Nanobody substitutions at the surface of a DUF427 protein

The target was a DUF427 domain-containing protein from Actinomycetes, and the sequence used may be one domain of a larger protein. The site was a patch of loops and neighbouring strands that mixed aromatic and charged side chains with accessible backbone.

Target sequence: MAQGHTITIEKSERHVRVVRDGQVLAETDRALVLRETGCPPRYYLPAEDVRLELLTPSDTHTVCPFKGTASYWSLPGAPDLAWAYPDPKPEVAEIKDHLCFYEADVS

Starting nanobody (VHH) sequence: QVQLQESGGGLVQAGGSLRLSCTTSGFTIRMYSLSWFRQAPGEEREFVGAISGRESYTYYADSVKGRFTISRDNAKNTFYLQMNSLKTEDTAVYYCAAFKAPDGLLYEEEYYDYWGQGTQVTVSS

Folding the sequences together gives this model.
Amino acid sequence: MAQGHTITIEKSERHVRVVRDGQVLAETDRALVLRETGCPPRYYLPAEDVRLELLTPSDTHTVCPFKGTASYWSLPGAPDLAWAYPDPKPEVAEIKDHLCFYEADVS
Amino acid sequence: QVQLQESGGGLVQAGGSLRLSCTTSGFTIRMYSLSWFRQAPGEEREFVGAISGRESYTYYADSVKGRFTISRDNAKNTFYLQMNSLKTEDTAVYYCAAFKAPDGLLYEEEYYDYWGQGTQVTVSS
């Protein structure tokens, strides 16, 4: 079972906007698409294209055995809605300096 | 402090159905993914299936696909395992386990820090 776990990362060909409650949190043409066994595709957006000033850093940290330690950001009413791997494992090094969002409308 | 409590185990005849519950406390359920594992006598604990914390996507071991369904009720802080078309090889102690991550489903028991005590399911022929 664990032997079939794969992660692939590709550049997205799409324009990606992350919108929550009418507020654009991020917008980019340079997203990465991470595909992982058992998970839906995830868009990782370059940090420079994220409106970090709208987000509050969180004390939450979690460990993924395949990607590394995640750090999180929050909005009022939306704790830990965004995450990143600031020191990703070598196999997923490409997602360094990218954020991914939870529950936001990606269009 | 995170606590998990399974219930709903029991004795059931092959071909029957049973629903297990995993009641959680001490955390915001939507921030956690939950997995069901099981352990038959003399065997290692094995992954049964999982549901993600926020987006409620699910993943199942091949041995239970199409027969088992995981769901959640956030208002009750409870996850469920609906087991249909039960077979004698489904006899095991069933455990719920939780982890906090933005994404991902973990199939190996060593990745989980929070576990229930287990509930026995016995399927008779």

All structures and changes in binding described here came from computation, and none was measured. Residues are numbered sequentially along each chain, not by an antibody scheme. Each variant was made from, and compared with, the baseline, meaning the best design up to that point.

1. Y111→T replaced a CDR3 tyrosine that rested against target P65. Between the baseline and this variant, neither was predicted to bind better, so the baseline stayed. Threonine still reached P65, which suggested that this contact did not require an aromatic ring.

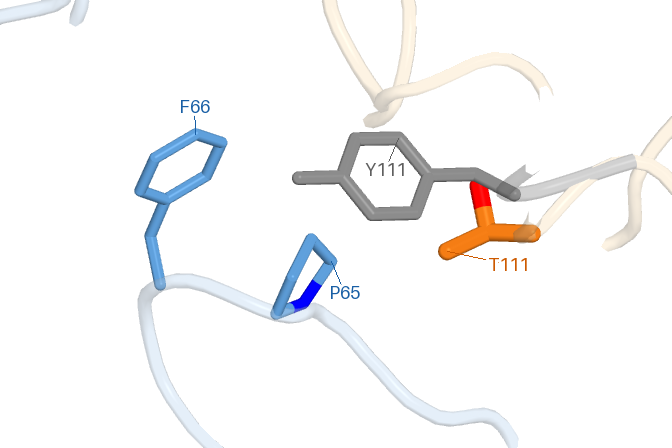
Y111→T is shown beside target P65 and F66, with the old side chain gray, the new one orange and target residues blue. Here and below, any dashes link polar atoms that lie close in one sampled model; the text counts only contacts that most of the models share.

2. D103→S + L106→Y changed two CDR3 residues: the aspartate formed a salt bridge with target R42 and lay against W83, while the leucine touched target P65 and F66. The variant was dropped, with weaker predicted binding. No reliable pose emerged. Loss of the charge pair was a plausible cause, but it could not be separated from the added bulk at 106.

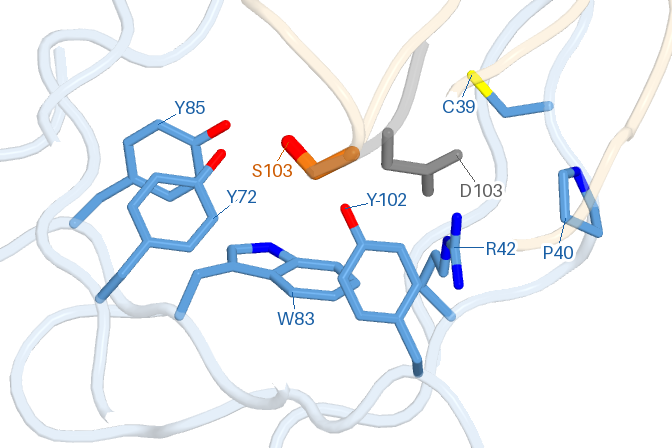
D103→S is shown with target residues including R42, W83 and Y85.

3. E55→D + A101→N shortened the CDR2 acid paired with target R42 and replaced a CDR3 alanine that grazed target T62, Y72 and Y102. Predicted affinity held steady, and neither substitution was kept. D55 preserved the salt bridge, while N101 found no lasting partner. Binder D103 traded its bridge to target R42 for one to K67, and hydrogen bonds were both gained and lost, so the changes may have cancelled out.

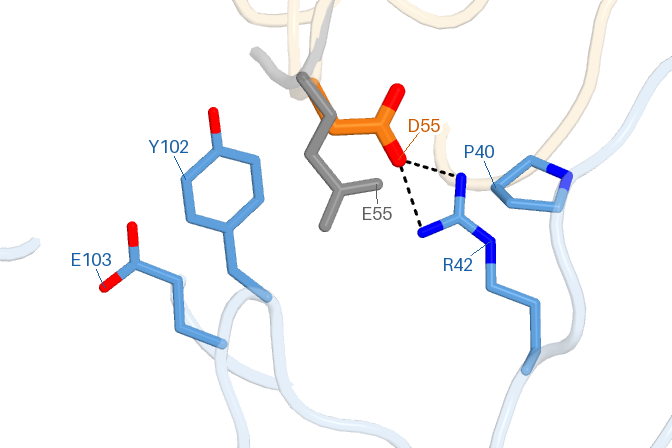
E55→D is shown near target P40, R42, Y102 and E103.

4. E108→I exchanged a CDR3 glutamate lying against target A2 for a branched hydrophobic residue. Of the two designs, the variant was the better predicted binder, and it became the baseline. I108 settled against target F66, while binder Y107 gave up a hydrogen bond to the backbone of target T37 and instead bonded to and leaned on target H5. A nonpolar side chain probably suited the phenylalanine ring better than a carboxylate, which is costly to strip of water.

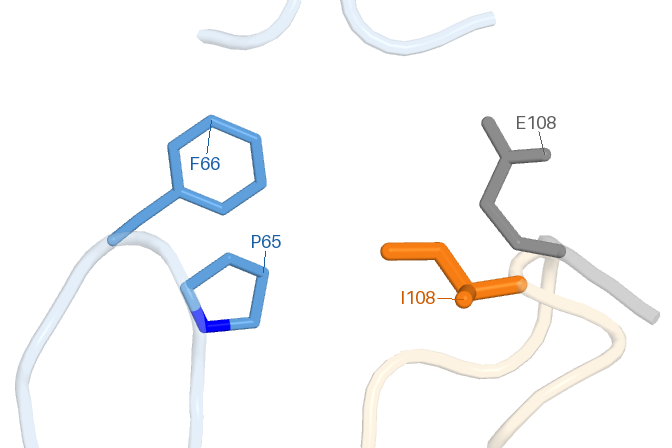
E108→I is shown by target P65 and F66, with the old binder laid onto the new pose.

5. L106→Y + Y107→I altered adjacent CDR3 residues, a leucine that now only brushed target G38 and a tyrosine that hydrogen-bonded to target H5 and touched T37. This variant was predicted to bind less well and was set aside. Y106 reached target H5, C64 and F66, and I107 met target G4, but the hydrogen bond was gone and binder P102 left target W83. The new packing apparently did not repay those losses.

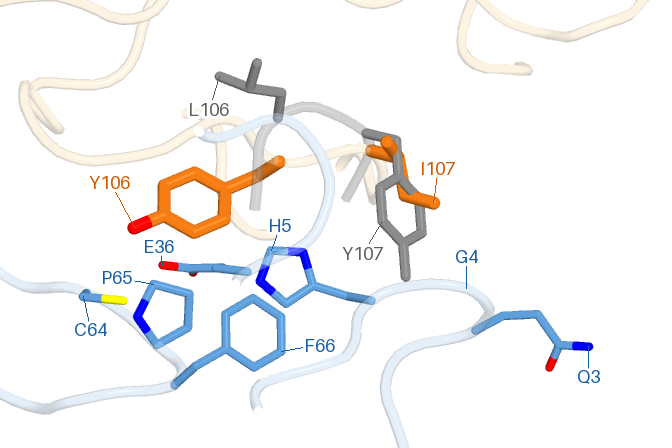
L106→Y + Y107→I is shown near target G4, H5, C64 and F66, with the old binder laid onto the new pose.

6. E55→I removed the CDR2 acid that bridged to target R42 and lay against Y102. Predicted affinity declined, and the baseline stood. I55 made no consistent contact, and neighbouring binder R54 lost its hydrogen bond to the backbone of target P79. As a single substitution, this was good evidence that the arginine favored a negatively charged partner here.

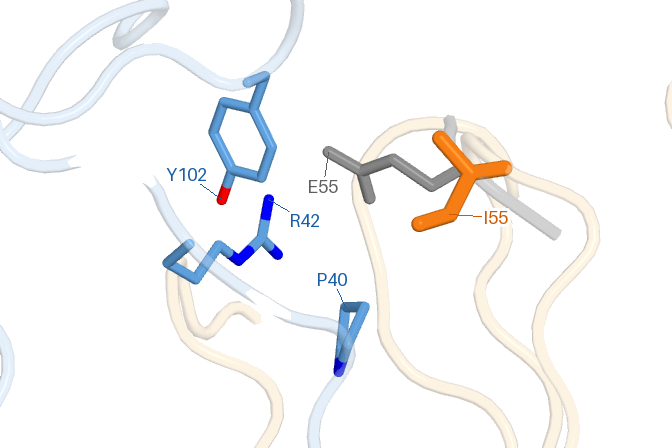
E55→I is shown with target P40, R42 and Y102.

7. Y59→R + L106→D put charges in place of a CDR2 tyrosine resting on target G38 and the CDR3 leucine that skimmed the same residue. The baseline was by far the better predicted binder of the two and was retained. The variant could not be placed with confidence. Glycine offers no countercharge, so either new residue may have been poorly accommodated.

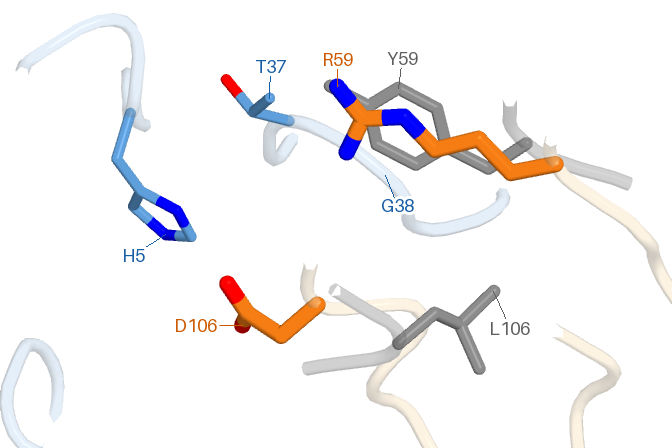
Y59→R + L106→D is shown around target H5, T37 and G38.

8. R54→E + Y59→L reversed the charge of a CDR2 arginine that bonded to the backbone of target P79 and touched Y102, and removed the ring over target G38. The variant was discarded for poorer predicted binding. E54 still touched target Y102 but lacked the hydrogen bond and sat near target E103, another acid, while L59 hardly reached G38. Repulsion and thinner packing could both have contributed.

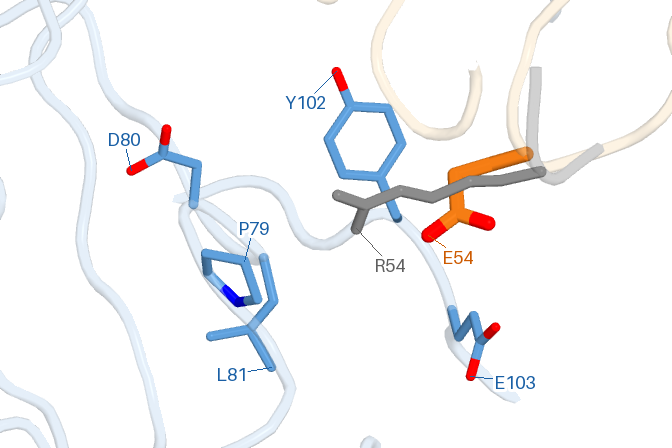
R54→E is shown with target residues including P79, Y102 and E103.

9. E55→L + Y107→V placed aliphatic side chains where the glutamate had paired with target R42 and the tyrosine had engaged target H5 and T37. Computed affinity fell sharply, leaving the baseline in place. There was no trustworthy pose to inspect, but removing polar interactions from CDR2 and CDR3 at once was a likely cause.

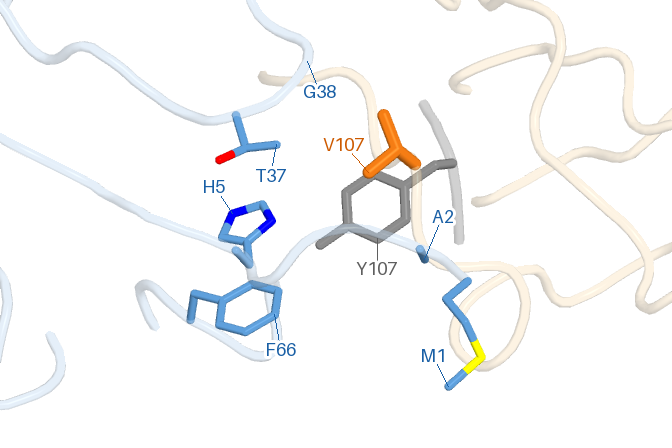
Y107→V is shown with target residues including H5, T37 and F66.

10. Y59→A cut the tyrosine lying on target G38 back to a methyl group. Of the pair, the baseline had the stronger predicted binding and was kept. A59 had no stable contact with the target. Because glycine leaves its backbone uncovered, a broad ring can lie closely against it, and alanine was presumably too short to do so.

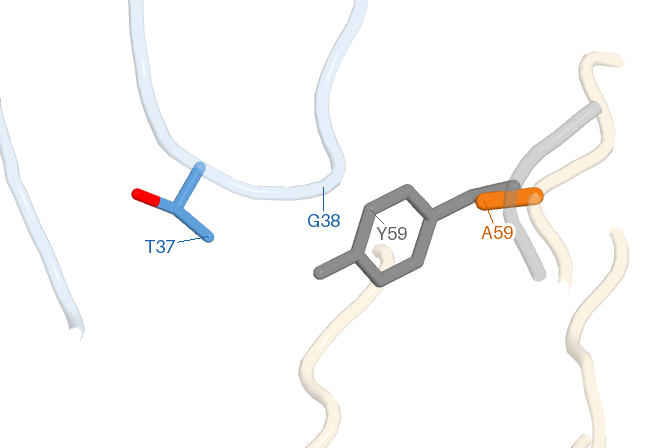
Y59→A is shown beside target T37 and G38.

11. Y57→A removed another CDR2 ring, which covered target C39 and P40. The variant was dropped, as it was expected to bind far more weakly. Although no dependable pose was obtained, the substitution stood alone, so Y57 appeared to matter more than Y59. Aromatic rings pack well against proline, and this one may have anchored the loop.

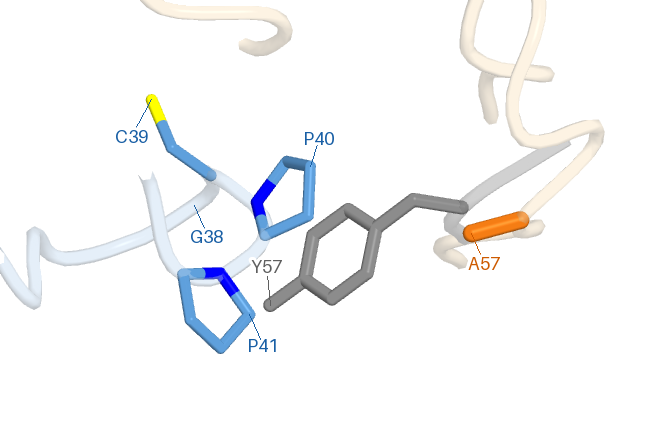
Y57→A is shown against target G38, C39, P40 and P41.

12. E55→D + L105→P shortened the acid contacting target R42 and Y102 and replaced a CDR3 leucine lying on target P65 and F66. Predicted affinity improved greatly, and both substitutions entered the baseline. D55 kept the salt bridge, while P105 nestled against target H5, C39 and C64. Binder Y59 also gained contact with target T37, and binder P102 with target D80. Proline restricts the backbone and may have held CDR3 in a shape that fitted the site. It was the likelier contributor, given the level result with E55→D in variant 3, but neither substitution was tested alone.

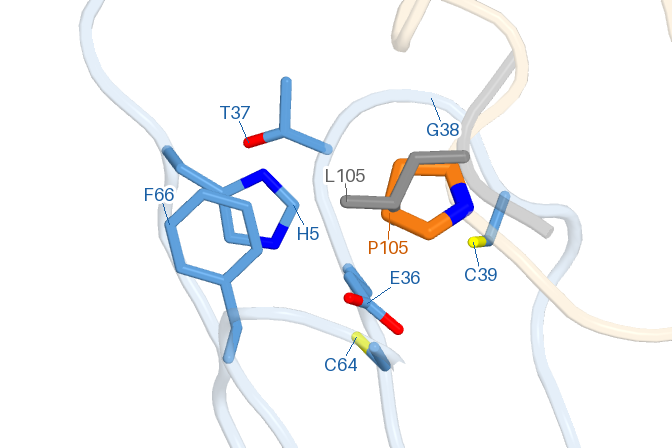
L105→P is shown among target residues including H5, C39, C64 and F66.

13. Y107→N put a small amide in place of the ring that leaned on and hydrogen-bonded to target H5. The baseline remained much the better binder in the prediction. N107 scarcely reached H5, binder Y57 and P102 lost hydrogen bonds to the target, and binder D103 came near the like charge of target E36. Polarity alone seemed insufficient without the tyrosine's length and flat surface.

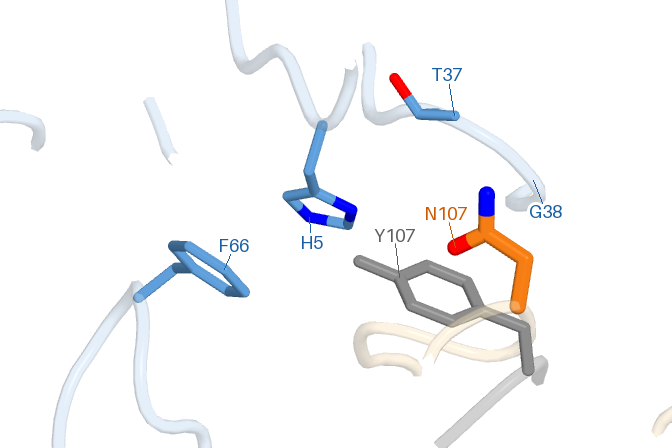
Y107→N is shown near target H5, T37, G38 and F66.

14. M31→L swapped a CDR1 methionine touching target P79 for another hydrophobic residue. The variant brought no predicted gain or loss and was not carried forward. L31 made only glancing contact with P79, so this packing probably contributed little.

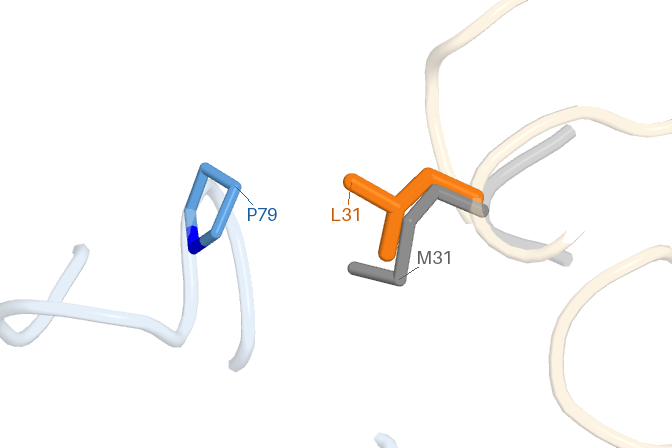
M31→L is shown beside target P79.

15. G104→A added a methyl group to a CDR3 glycine in light contact with target G38 and C39. Modelled affinity declined, so glycine stayed. A104 touched those residues just as lightly, but binder P105 lost target C64, binder Y59 lost target T37, and binder P102 shifted from target D80 to Y102. The loop may have needed glycine's small size or backbone freedom to seat its neighbours.

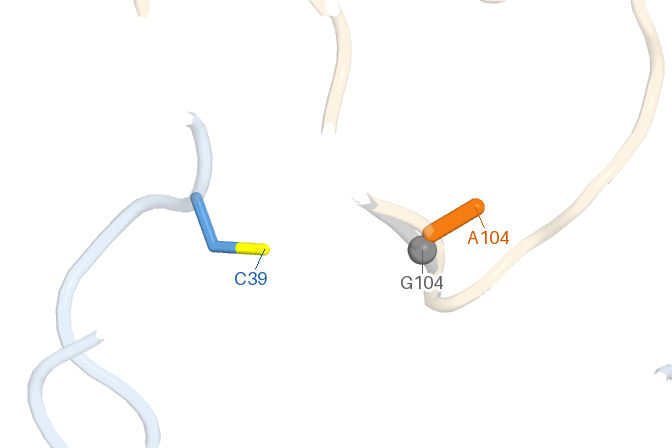
G104→A is shown next to target C39.

16. P105→L + Y107→F restored leucine where proline met target H5, C39 and C64, and removed the hydroxyl that bonded to H5. Between the two designs, the prediction favored the baseline by a wide margin. L105 only grazed target F66, F107 touched target A2 and H5 without the hydrogen bond, and the backbones of binder P102 and L106 lost their bonds to target R42 and G38, respectively. This fitted a role for proline in shaping CDR3, though the missing hydroxyl could have shared the blame.

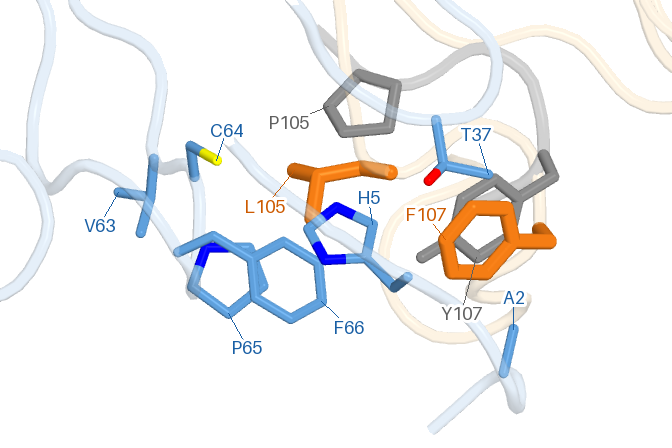
P105→L + Y107→F is shown with target residues including A2, H5, C64 and F66.

17. A101→V + L106→V changed an alanine set against target Y72 and a leucine whose backbone hydrogen-bonded to that of target G38. The variant was rejected for weaker predicted binding. V101 contacted target T62 instead, and V106 kept the backbone bond while adding packing on G38. Binder R30 gained a salt bridge to target E103, but binder R54 lost its bond to target P79. These mixed changes did not clearly explain the result.

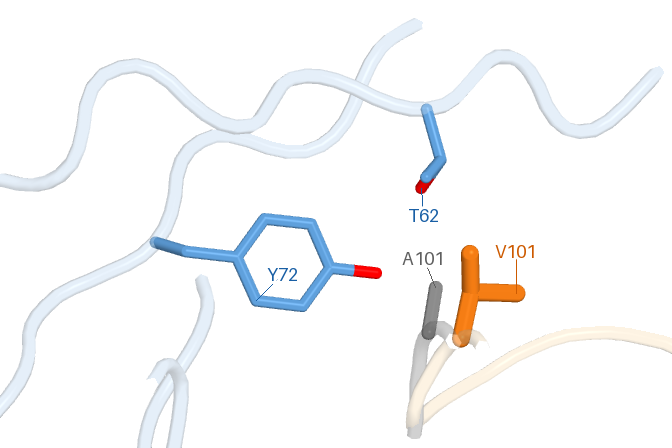
A101→V is shown with target T62 and Y72.

18. D55→M + I108→D removed the acid paired with target R42 and placed an acid where isoleucine now lightly touched target P65 and F66. Predicted affinity dropped steeply, and the baseline was unchanged. Neither new residue held a contact, and the nanobody shifted on the target. Binder R54 left the backbone of target P79 and D80 for target E103, while binder D103 approached the negative charge of target E36. Variants 4 and 6 suggested that both substitutions contributed.

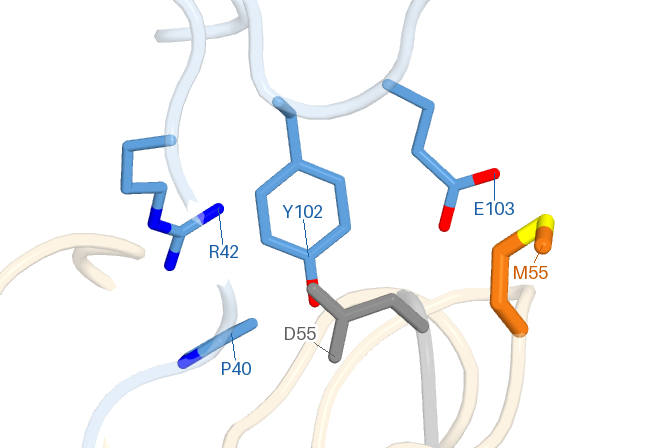
D55→M is shown near target P40, R42, Y102 and E103.

The best design overall was variant 12, which carried E55→D + L105→P + E108→I relative to the start. It was predicted to bind far better than the starting nanobody, and its interface was modelled with moderate confidence.

Final sequence: QVQLQESGGGLVQAGGSLRLSCTTSGFTIRMYSLSWFRQAPGEEREFVGAISGRDSYTYYADSVKGRFTISRDNAKNTFYLQMNSLKTEDTAVYYCAAFKAPDGPLYIEEYYDYWGQGTQVTVSS

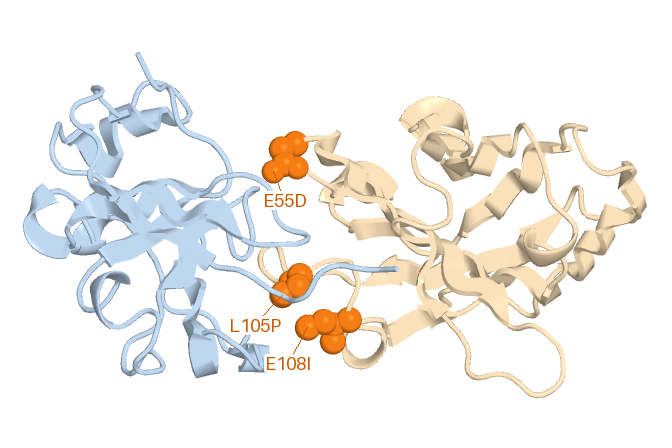
The whole final complex is shown with the target pale blue, the binder pale orange and side chains that differ from the start as orange spheres.

Against this target, the predictions favored an interface carried by CDR2 and CDR3. In CDR2 they favored aromatic rings at 57 and 59 over the target loop from T37 to P40, with Y57 the more important, and an acid at 55 facing target R42. Binder R54 supplied hydrogen bonds to the backbone of target P79 and D80, although it was never substituted alone.

In CDR3 the predictions favored glycine at 104, tyrosine at 107 against target H5, and a hydrophobic residue at 108 near target F66. Evidence from paired substitutions also supported proline at 105, against target H5, C39 and C64, and aspartate at 103, paired with target R42 and K67. Binder positions 31 and 111 each tolerated the one replacement tried. The changes to avoid were a nonpolar residue at 55, small side chains in place of the tyrosines at 57, 59 or 107, extra bulk at 104, and an acid at 108 or, less certainly, at 54.